Researcher: The target is a plasmid stabilization system protein from Pseudomonadota; the sequence may be one domain of it. The binder is an antibody Fv, with heavy chain HC and light chain LC.
Target sequence: MAKIGFSPKSRQDLLDIGDYIAKDNRANARRFVAKLMEQCQRIGNAPMGYVSRDDLAQGLRMAALERYVIFFRVIDNTVRIERVLHGARNLPAILERDGEDSAD
Starting binder, HC then LC: VH: EVQLQQSGPGLVKPSQTLSLTCAISGDSINKLLLEWNWIRQSPSRGLEWLGRTYLRLKFFNDYAVSVKSRITINPDTSKNQFSLQLNSVTPEDTAVYYCARENLGGDDDDDDAGIDVWGQGTMVTVSS VL: QAVVTQPASVSGSPGQSITISCTGTSSDVGRLNFVSWYQQHPGKAPKLIIYEVSKRASGISYRFSGSKSGNTASLTISGLQAEDEANYYCSSDDNEMSFGGGTKVTVL

Here is the predicted structure of the unmutated complex.
């Protein structure tokens, strides 16, 4: 079972998701963020069983929970959660910007 | 078997701080799908939720509006415990105080969701 | 703080069914969300019996069932038995967790 880590951007993504849902319902926000993080932990059970998204970024894999997508990489025996994003967003543009930020 | 063991004084003078501790055995304060609550009960008001602490990326606290200015709940991961502090108490704070585990259920569970494990209760009297 | 209301007492004869209501006070503040039901016998801590409106907790008799319609949740106890005599609390979790005032069930 692989160790799970969260990138700085994925940590902010989870906070932003919680804040967004909490505008309407704080109980739903708590529960949904817990479900997202539980799904992230579940990735560690079989990370290579998730779909590759090399088309978006080299080494990137994807999992989903409802309308949210969890992007991660496997580095040695560690899963690094890179982003947690609503599926309706412009994911290619966001991930492209992430690659440019890292290169700089 | 999960058990919650409460400790703390049962008599507190007005204007002082009520302080209780809940020790967790058979489970971990660090689990994502578990949240740790303080609830009190008095004959006049029945059950009253005071607040919770829970881990996501760090520990977060939620407090009932009625006590938010006076309450602090602290997790202690090294001791597998969480505490309650209620400042500036009055006789209206006289109650039986419970710590309680809330299970959120998760995606893959037959586990119950809700407050499924309760401490033994601590009668706290606020009196001169 | 969300407020939910319950009747103060309900009574029934052995073998009958009773229903306890739990009503939110408004759509903004007293909205019912993630409804649970707790049973409490004198001198004991509350015990979870129903969660998420209608799901029975582990080990709870099939005689207990829950439902919700609009802004009112209901706990039904069928085949009423002497041991069912207790206080029953509903809870709702929206912006804060809130408990109803409790309902004393008397078995006649």
């Amino acid at each position: 079972m692989a160790k799970i880590g969260f990138s700085p951007k994925s940590r902010q993504d989870l906070l932003d998701i919680g804040d967004y849902i909490a505008k309407d319902n704080r109980a739903n926000a708590r529960r949904f963020v817990a479900k997202l993080m539980e799904q992230c932990q579940r990735i560690g059970n079989a990370p290579m069983g998730y779909v590759s998204r090399d088309d978006l970024a080299q080494g990137l894999r994807m999992a989903a929970l409802e309308r949210y997508v969890i992007f991660f990489r496997v580095i040695d025996n560690t899963v690094r959660i890179e982003r947690v994003l609503h599926g309706a967003r412009n994911l290619p543009a966001i991930l492209e910007r992430d690659g440019e930020d890292s290169a700089d | 078997e999960v058990q919650l063991q409460q400790s703390g004084p049962g008599l507190v003078k007005p204007s002082q701080t009520l302080s209780l501790t809940c020790a967790i055995s058979g489970d971990s304060i660090n689990k994502l799908l578990l949240e740790w609550n303080w609830i009190r009960q008095s004959p006049s008001r029945g059950l009253e939720w005071l607040g919770r602490t829970y881990l996501r990326l760090k520990f977060f606290n939620d407090y009932a509006v009625s006590v938010k200015s006076r309450i602090t709940i602290n997790p202690d991961t090294s001791k597998n415990q969480f505490s309650l502090q209620l400042n500036s108490v009055t006789p209206e704070d006289t109650a039986v105080y419970y710590c309680a585990r809330e299970n959120l259920g998760g995606d893959d569970d037959d586990d119950d969701a809700g407050i499924d494990v309760w401490g033994q209760g601590t009668m706290v009297t606020v009196s001169s | 703080q969300a407020v939910v209301t319950q009747p103060a007492s309900v009574s029934g004869s052995p073998g009958q069914s009773i229903t306890i209501s739990c009503t939110g006070t408004s759509s903004d503040v007293g909205r019912l969300n993630f409804v649970s039901w707790y049973q409490q016998h004198p001198g004991k801590a509350p015990k979870l019996i129903i969660y998420e409106v209608s799901k029975r907790a582990s080990g709870i008799s099939y005689r207990f069932s829950g439902s919700k319609s609009g802004n009112t949740a209901s706990l039904t106890i069928s085949g009423l038995q002497a041991e069912d005599e207790a206080n029953y609390y509903c809870s709702s979790d929206d912006n804060e967790m809130s408990f109803g005032g409790g309902t004393k069930v008397t078995v006649l």
Where does the binder sit?

Modeller: It sits mainly on target helices, on a surface rich in arginine (Arg26, Arg30, Arg31, Arg42) with a greasier patch around Val33, Ala34 and Met37. In the starting model, HC Glu35 and Glu102 and LC Asp93 form salt bridges with target arginines, while HC Leu57 reaches Phe6, Arg11, Leu14 and Met37. Structures and outcomes alike are computed, not measured. Binder residues are numbered sequentially along each chain.

Researcher: Trial 1 is LC p.Asn95Asp, in CDR-L3. What does an added negative charge do?

Modeller: Computed binding stays level, so the running best keeps Asn95. Both side chains lie against target Arg26, and the model shows no salt bridge for the aspartate. HC Asp107 also loses its salt bridge with target Arg42. The new charge probably finds no useful partner.

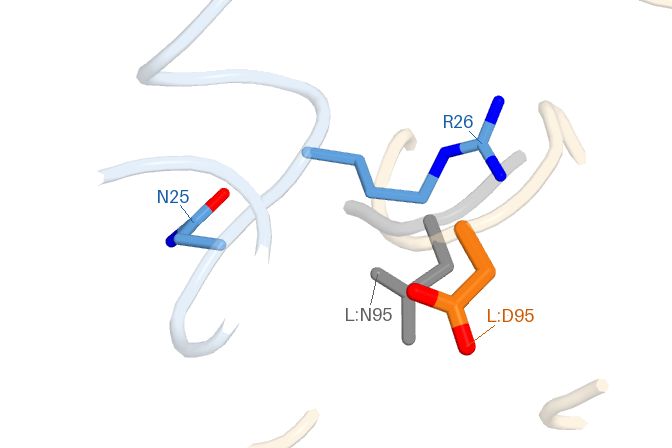
LC p.Asn95Asp with target Asn25 and Arg26; the old side chain is gray, the new one orange and the target's residues blue. The close-ups each come from a single predicted structure, whose polar contacts are dashed; the description keeps to bonds found in a majority of the models.

Researcher: Trial 2 is HC p.Asp107Arg, in CDR-H3, reversing a charge. Does the prediction move?

Modeller: Hardly: the modelled interaction is about as strong as before, and the change isn't kept. Asp107 has a salt bridge with target Arg42; Arg107 rests against that same residue despite the like charge. HC Leu57 trades target Phe6 for Leu15. The original salt bridge probably contributes little.

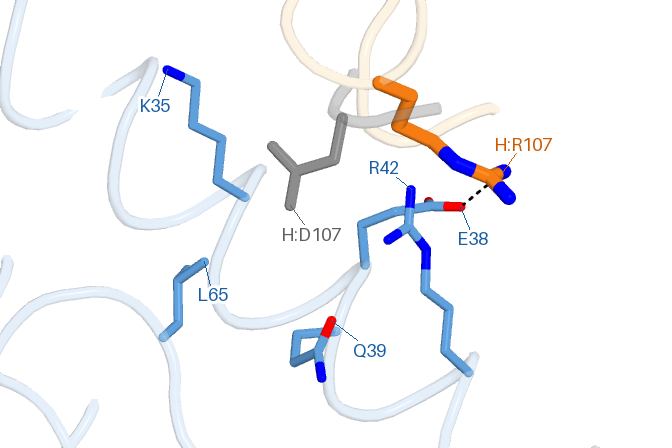
HC p.Asp107Arg with target Lys35, Glu38, Gln39, Arg42 and Leu65.

Researcher: Trial 3 joins p.Arg56Leu + p.Leu104Gln, both in HC, in CDR-H2 and CDR-H3.

Modeller: Computed binding goes down by a large margin, and the running best is unchanged. Before, the Arg56 side chain hydrogen-bonds to the backbone of target Arg30 and lies along Val33, Ala34 and Met37, while Leu104 covers Arg31. The model of the double change is too uncertain to read contacts from, so the cause, and each change's share, stays open.

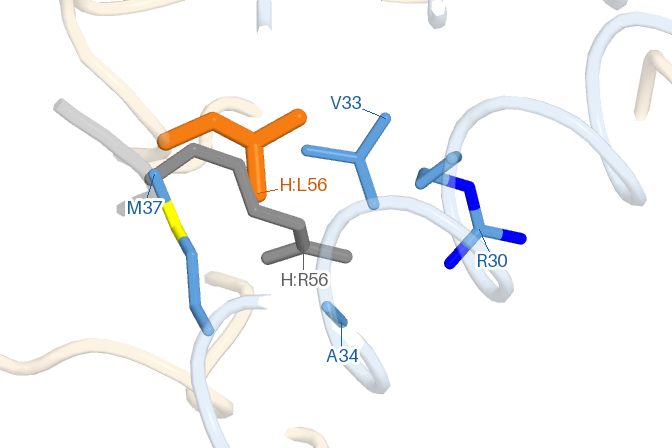
HC p.Arg56Leu with target Arg30, Val33, Ala34 and Met37.

Researcher: Trial 4 is LC p.Phe34Asp, in CDR-L1, an aromatic ring exchanged for a small acid.

Modeller: The prediction is essentially flat, so Phe34 stays. The ring covers target Ala27, Asn28 and Arg31; Asp34 only grazes Asn25 and Ala27. HC Glu102 and LC Asp93 lose their salt bridges with Arg31, but HC Leu32 gains contact with Glu38, and HC Asp107 switches from Arg42 to Lys35. Those gains may offset the lost aromatic surface.

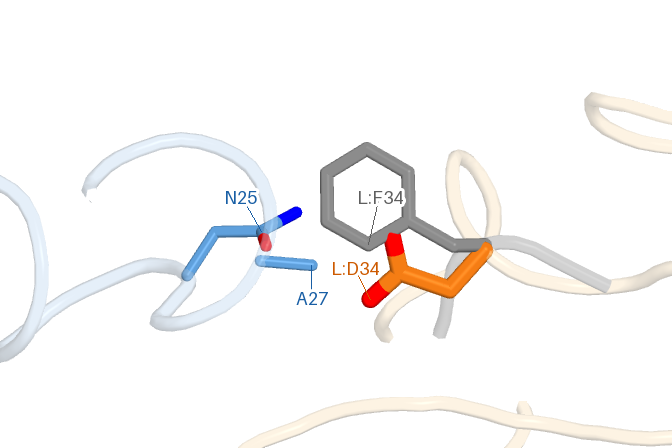
LC p.Phe34Asp with target Asn25 and Ala27, the old binder laid onto the new pose.

Researcher: Trial 5 is HC p.Arg56Lys. The positive charge remains; is that enough?

Modeller: No, the modelled interaction gets far weaker, and Arg56 stays in the running best. The binder settles in a different pose: instead of the Arg30 backbone and the Val33, Ala34 and Met37 patch, Lys56 meets target Arg73 and forms a salt bridge with Glu82. Charge alone apparently doesn't replace what arginine does here.

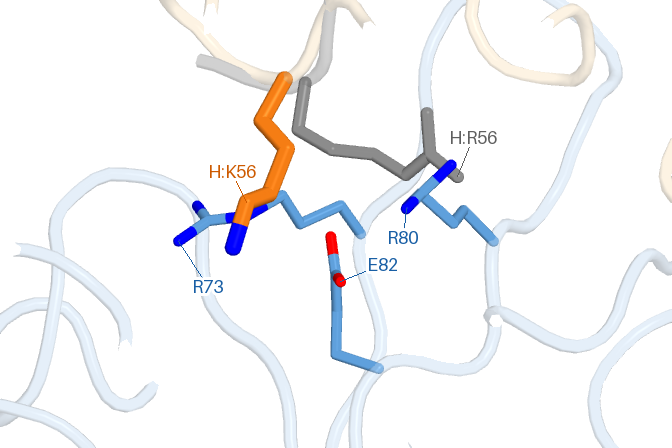
HC p.Arg56Lys with target Arg73, Arg80 and Glu82, the old binder laid onto the new pose.

Researcher: Trial 6 is HC p.Glu102Gln, in CDR-H3, removing a negative charge.

Modeller: Computed binding goes up, and Gln102 joins the running best. That is surprising from the contacts: Glu102 has salt bridges with target Arg30 and Arg31, whereas Gln102 barely reaches Arg30. LC Asp93 also loses its salt bridge with Arg31. In return, HC Leu104 touches Arg30, HC Leu32 touches Glu38, and LC Asn33 hydrogen-bonds to Asn28. These modest gains don't clearly explain the result.

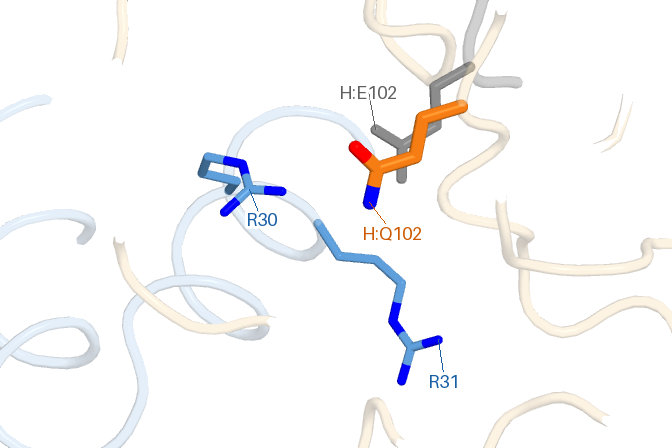
HC p.Glu102Gln with target Arg30 and Arg31.

Researcher: Trial 7 repeats LC p.Asn95Asp, now alongside HC Gln102. Does the new background matter?

Modeller: Not noticeably; the prediction again holds steady, and Asn95 stays. Either side chain rests on target Arg26, still without a modelled salt bridge. This spot seems tolerant of both.

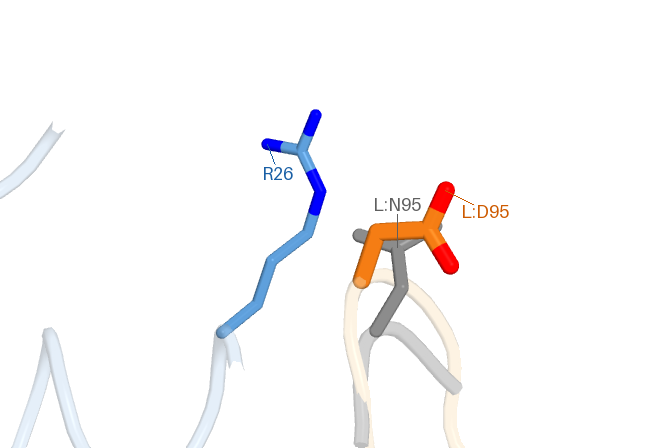
LC p.Asn95Asp with target Arg26.

Researcher: Trial 8 pairs p.Leu33Tyr + p.Arg52Glu in HC, in CDR-H1 and CDR-H2.

Modeller: Computed binding drops sharply, and neither change is kept. Yet the local contacts look good: Tyr33 keeps Leu33's contact with target Ala34 and Glu38 and adds a hydrogen bond to Glu38, while Glu52 turns a like-charge contact with Arg30 into a salt bridge. Elsewhere, LC Asn33 loses hydrogen bonds to Asn25 and Asn28. The contacts don't settle the cause, and the pair can't be separated.

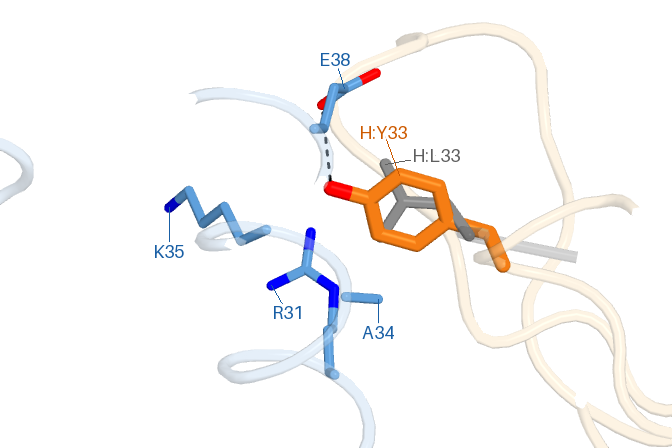
HC p.Leu33Tyr with target Arg31, Ala34, Lys35 and Glu38.

Researcher: Trial 9 combines HC p.Arg56Leu + LC p.Phe34Tyr.

Modeller: The modelled interaction becomes far weaker, so both changes are dropped. Leu56 still touches target Val33 and Ala34 but loses Met37 and the hydrogen bond to the Arg30 backbone. Tyr34 keeps Ala27 and Arg31 and adds contact and a hydrogen bond with Asn28. Losing arginine's polar group is the likelier problem, though the pair doesn't prove it.

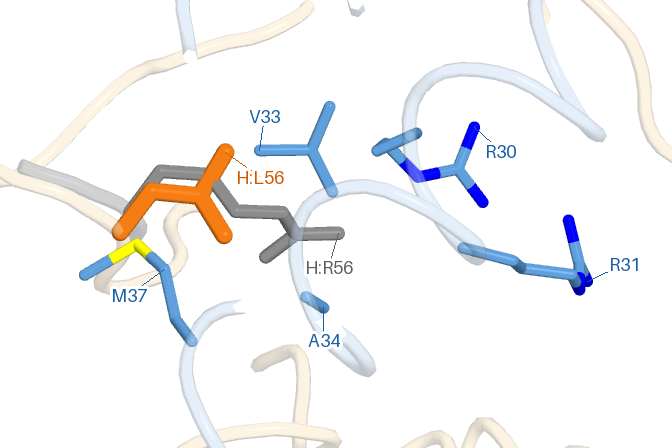
HC p.Arg56Leu with target Arg30, Arg31, Val33, Ala34 and Met37.

Researcher: Trial 10 tries LC p.Phe34Tyr again, this time with HC p.Asp107Tyr.

Modeller: Computed binding goes up, and both tyrosines enter the running best beside HC Gln102. HC Asp107, by now in a salt bridge with target Lys35, gives way to a tyrosine that lies against Glu38 and hydrogen-bonds to it. LC Tyr34 again gains contact and a hydrogen bond with Asn28. Each ring can offer both surface and a polar group, which may help, but the credit can't be divided.

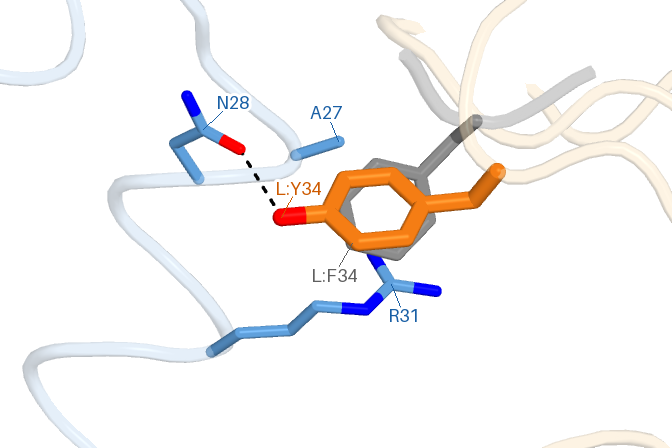
LC p.Phe34Tyr with target Ala27, Asn28 and Arg31.

Researcher: Trial 11 is HC p.Arg56Trp + LC p.Asn33Gln. Can a large ring do the job at 56?

Modeller: Apparently not in this pairing: computed binding falls a long way, and the running best stands. Trp56 touches target Arg30 and Val33 but loses Ala34, Met37 and the hydrogen bond to the Arg30 backbone. LC Gln33 preserves Asn33's hydrogen bond to Asn25. Bulk probably can't replace arginine's polar reach, although the light-chain change isn't tested alone.

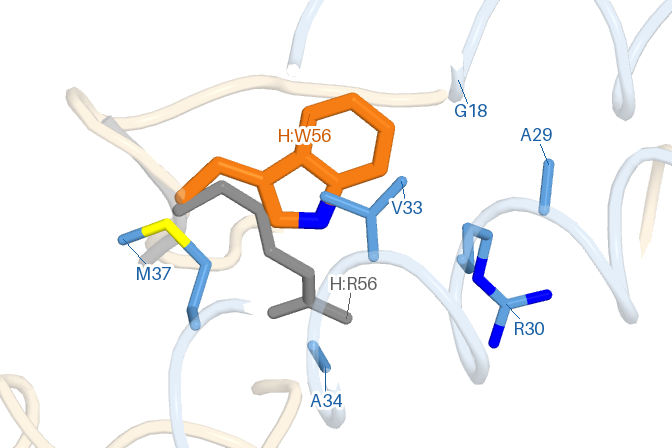
HC p.Arg56Trp with target Gly18, Ala29, Arg30, Val33, Ala34 and Met37.

Researcher: Trial 12 is HC p.Leu32Tyr, in CDR-H1.

Modeller: The modelled interaction gets stronger, and Tyr32 is carried forward. Leucine and tyrosine both lie on target Met37, and HC Leu57 gains contact with Phe6. The larger aromatic surface may suit Met37 better.

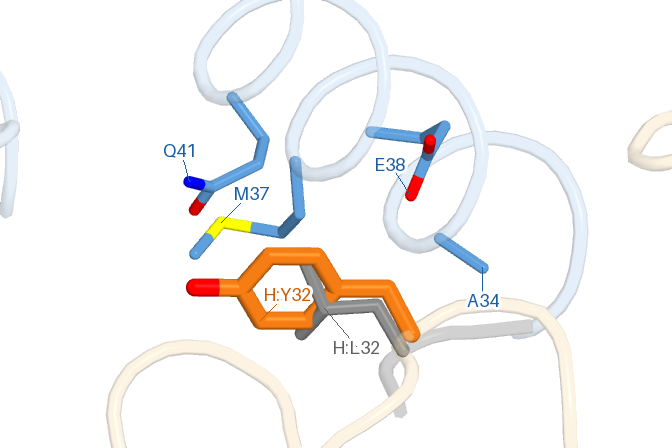
HC p.Leu32Tyr with target Ala34, Met37, Glu38 and Gln41.

Researcher: Trial 13 is HC p.Glu35Leu, also in CDR-H1, an acid replaced by a greasy side chain.

Modeller: Computed binding plunges, so Glu35 remains. It holds target Arg30 through a salt bridge and close contact; Leu35 hardly touches that arginine. A new salt bridge from LC Glu52 to Arg31 doesn't rescue the prediction. The loss of a charge partner for Arg30 is a plausible reason.

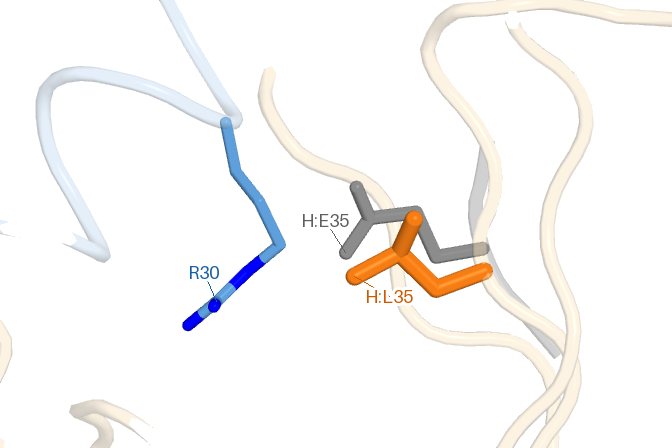
HC p.Glu35Leu with target Arg30.

Researcher: Trial 14 joins HC p.Tyr54Arg + LC p.Asp93Asn, in CDR-H2 and CDR-L3.

Modeller: The prediction is far weaker, and both changes are rejected. Arg54 still lies on target Arg30, as Tyr54 does, but brings a like charge. Asn93 only skims Ala27, Arg30 and Arg31, where Asp93 has salt bridges with both arginines. Less favorable charge pairing fits the drop, without showing which change matters more.

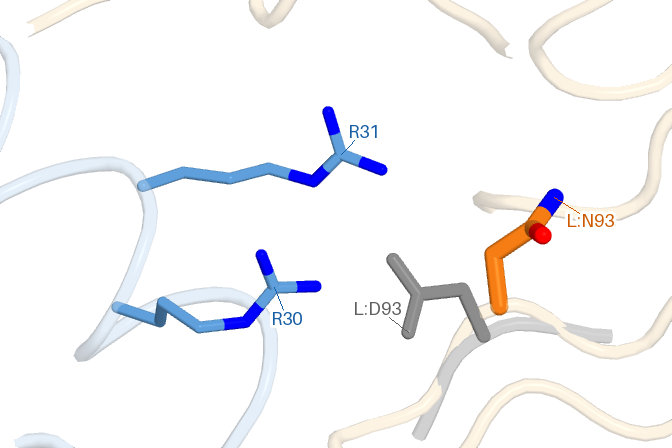
LC p.Asp93Asn with target Arg30 and Arg31.

Researcher: Trial 15 returns to CDR-H1 with HC p.Tyr32Ser.

Modeller: Computed binding goes down, though less drastically than in the trial before, and Tyr32 stays. Ser32 touches target Ala34 and Met37, but it is small and has no ring to cover them. HC Tyr107 also loses its hydrogen bond to Glu38, shifting toward Arg42 and Leu65. Reduced aromatic surface is a reasonable explanation.

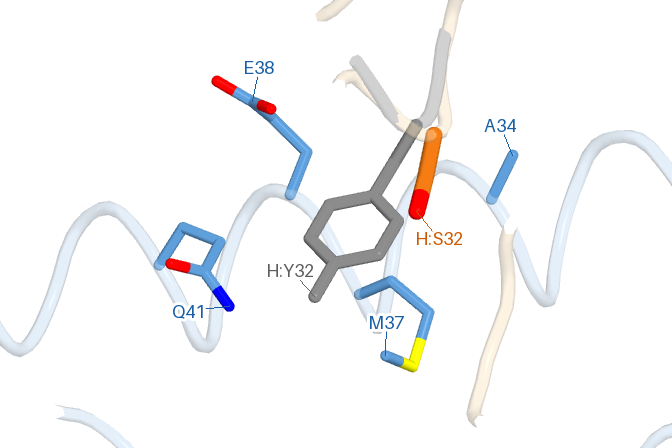
HC p.Tyr32Ser with target Ala34, Met37, Glu38 and Gln41.

Researcher: Which design finishes as the overall best?

Modeller: The one from trial 12, carrying HC p.Leu32Tyr + p.Glu102Gln + p.Asp107Tyr and LC p.Phe34Tyr. Its computed binding is far above the start's.
Final binder, HC then LC: VH: EVQLQQSGPGLVKPSQTLSLTCAISGDSINKYLLEWNWIRQSPSRGLEWLGRTYLRLKFFNDYAVSVKSRITINPDTSKNQFSLQLNSVTPEDTAVYYCARQNLGGYDDDDDAGIDVWGQGTMVTVSS VL: QAVVTQPASVSGSPGQSITISCTGTSSDVGRLNYVSWYQQHPGKAPKLIIYEVSKRASGISYRFSGSKSGNTASLTISGLQAEDEANYYCSSDDNEMSFGGGTKVTVL

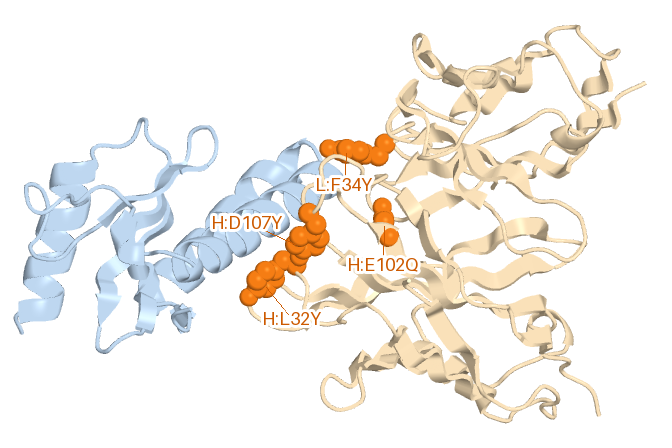
The whole final complex, target pale blue and binder pale orange, with the side chains that differ from the start as orange spheres.

Researcher: So what does this target want from a binder?

Modeller: The predictions favor an acid facing target Arg30: HC Glu35 is the clearest case, and LC Asp93, which also meets Arg31, is probably another. More acid isn't automatically better, since HC Gln102 outranks Glu102 and LC Asp95 adds nothing over Asn95.

They also favor keeping arginine at HC 56, where it joins the Arg30 backbone to the Val33, Ala34 and Met37 patch. Lysine fails there alone; leucine and tryptophan fail only in combinations, so their verdicts are less certain.

At HC 32, facing Met37, tyrosine is favored over leucine and serine. Tyrosines at HC 107, near Glu38, and LC 34, near Ala27, Asn28 and Arg31, do well together, but their separate shares are unknown; both positions tolerate some other side chains in the starting background. Finally, the predictions advise caution with HC Leu33, Arg52 and Tyr54: the paired changes there do badly, even when new contacts look attractive.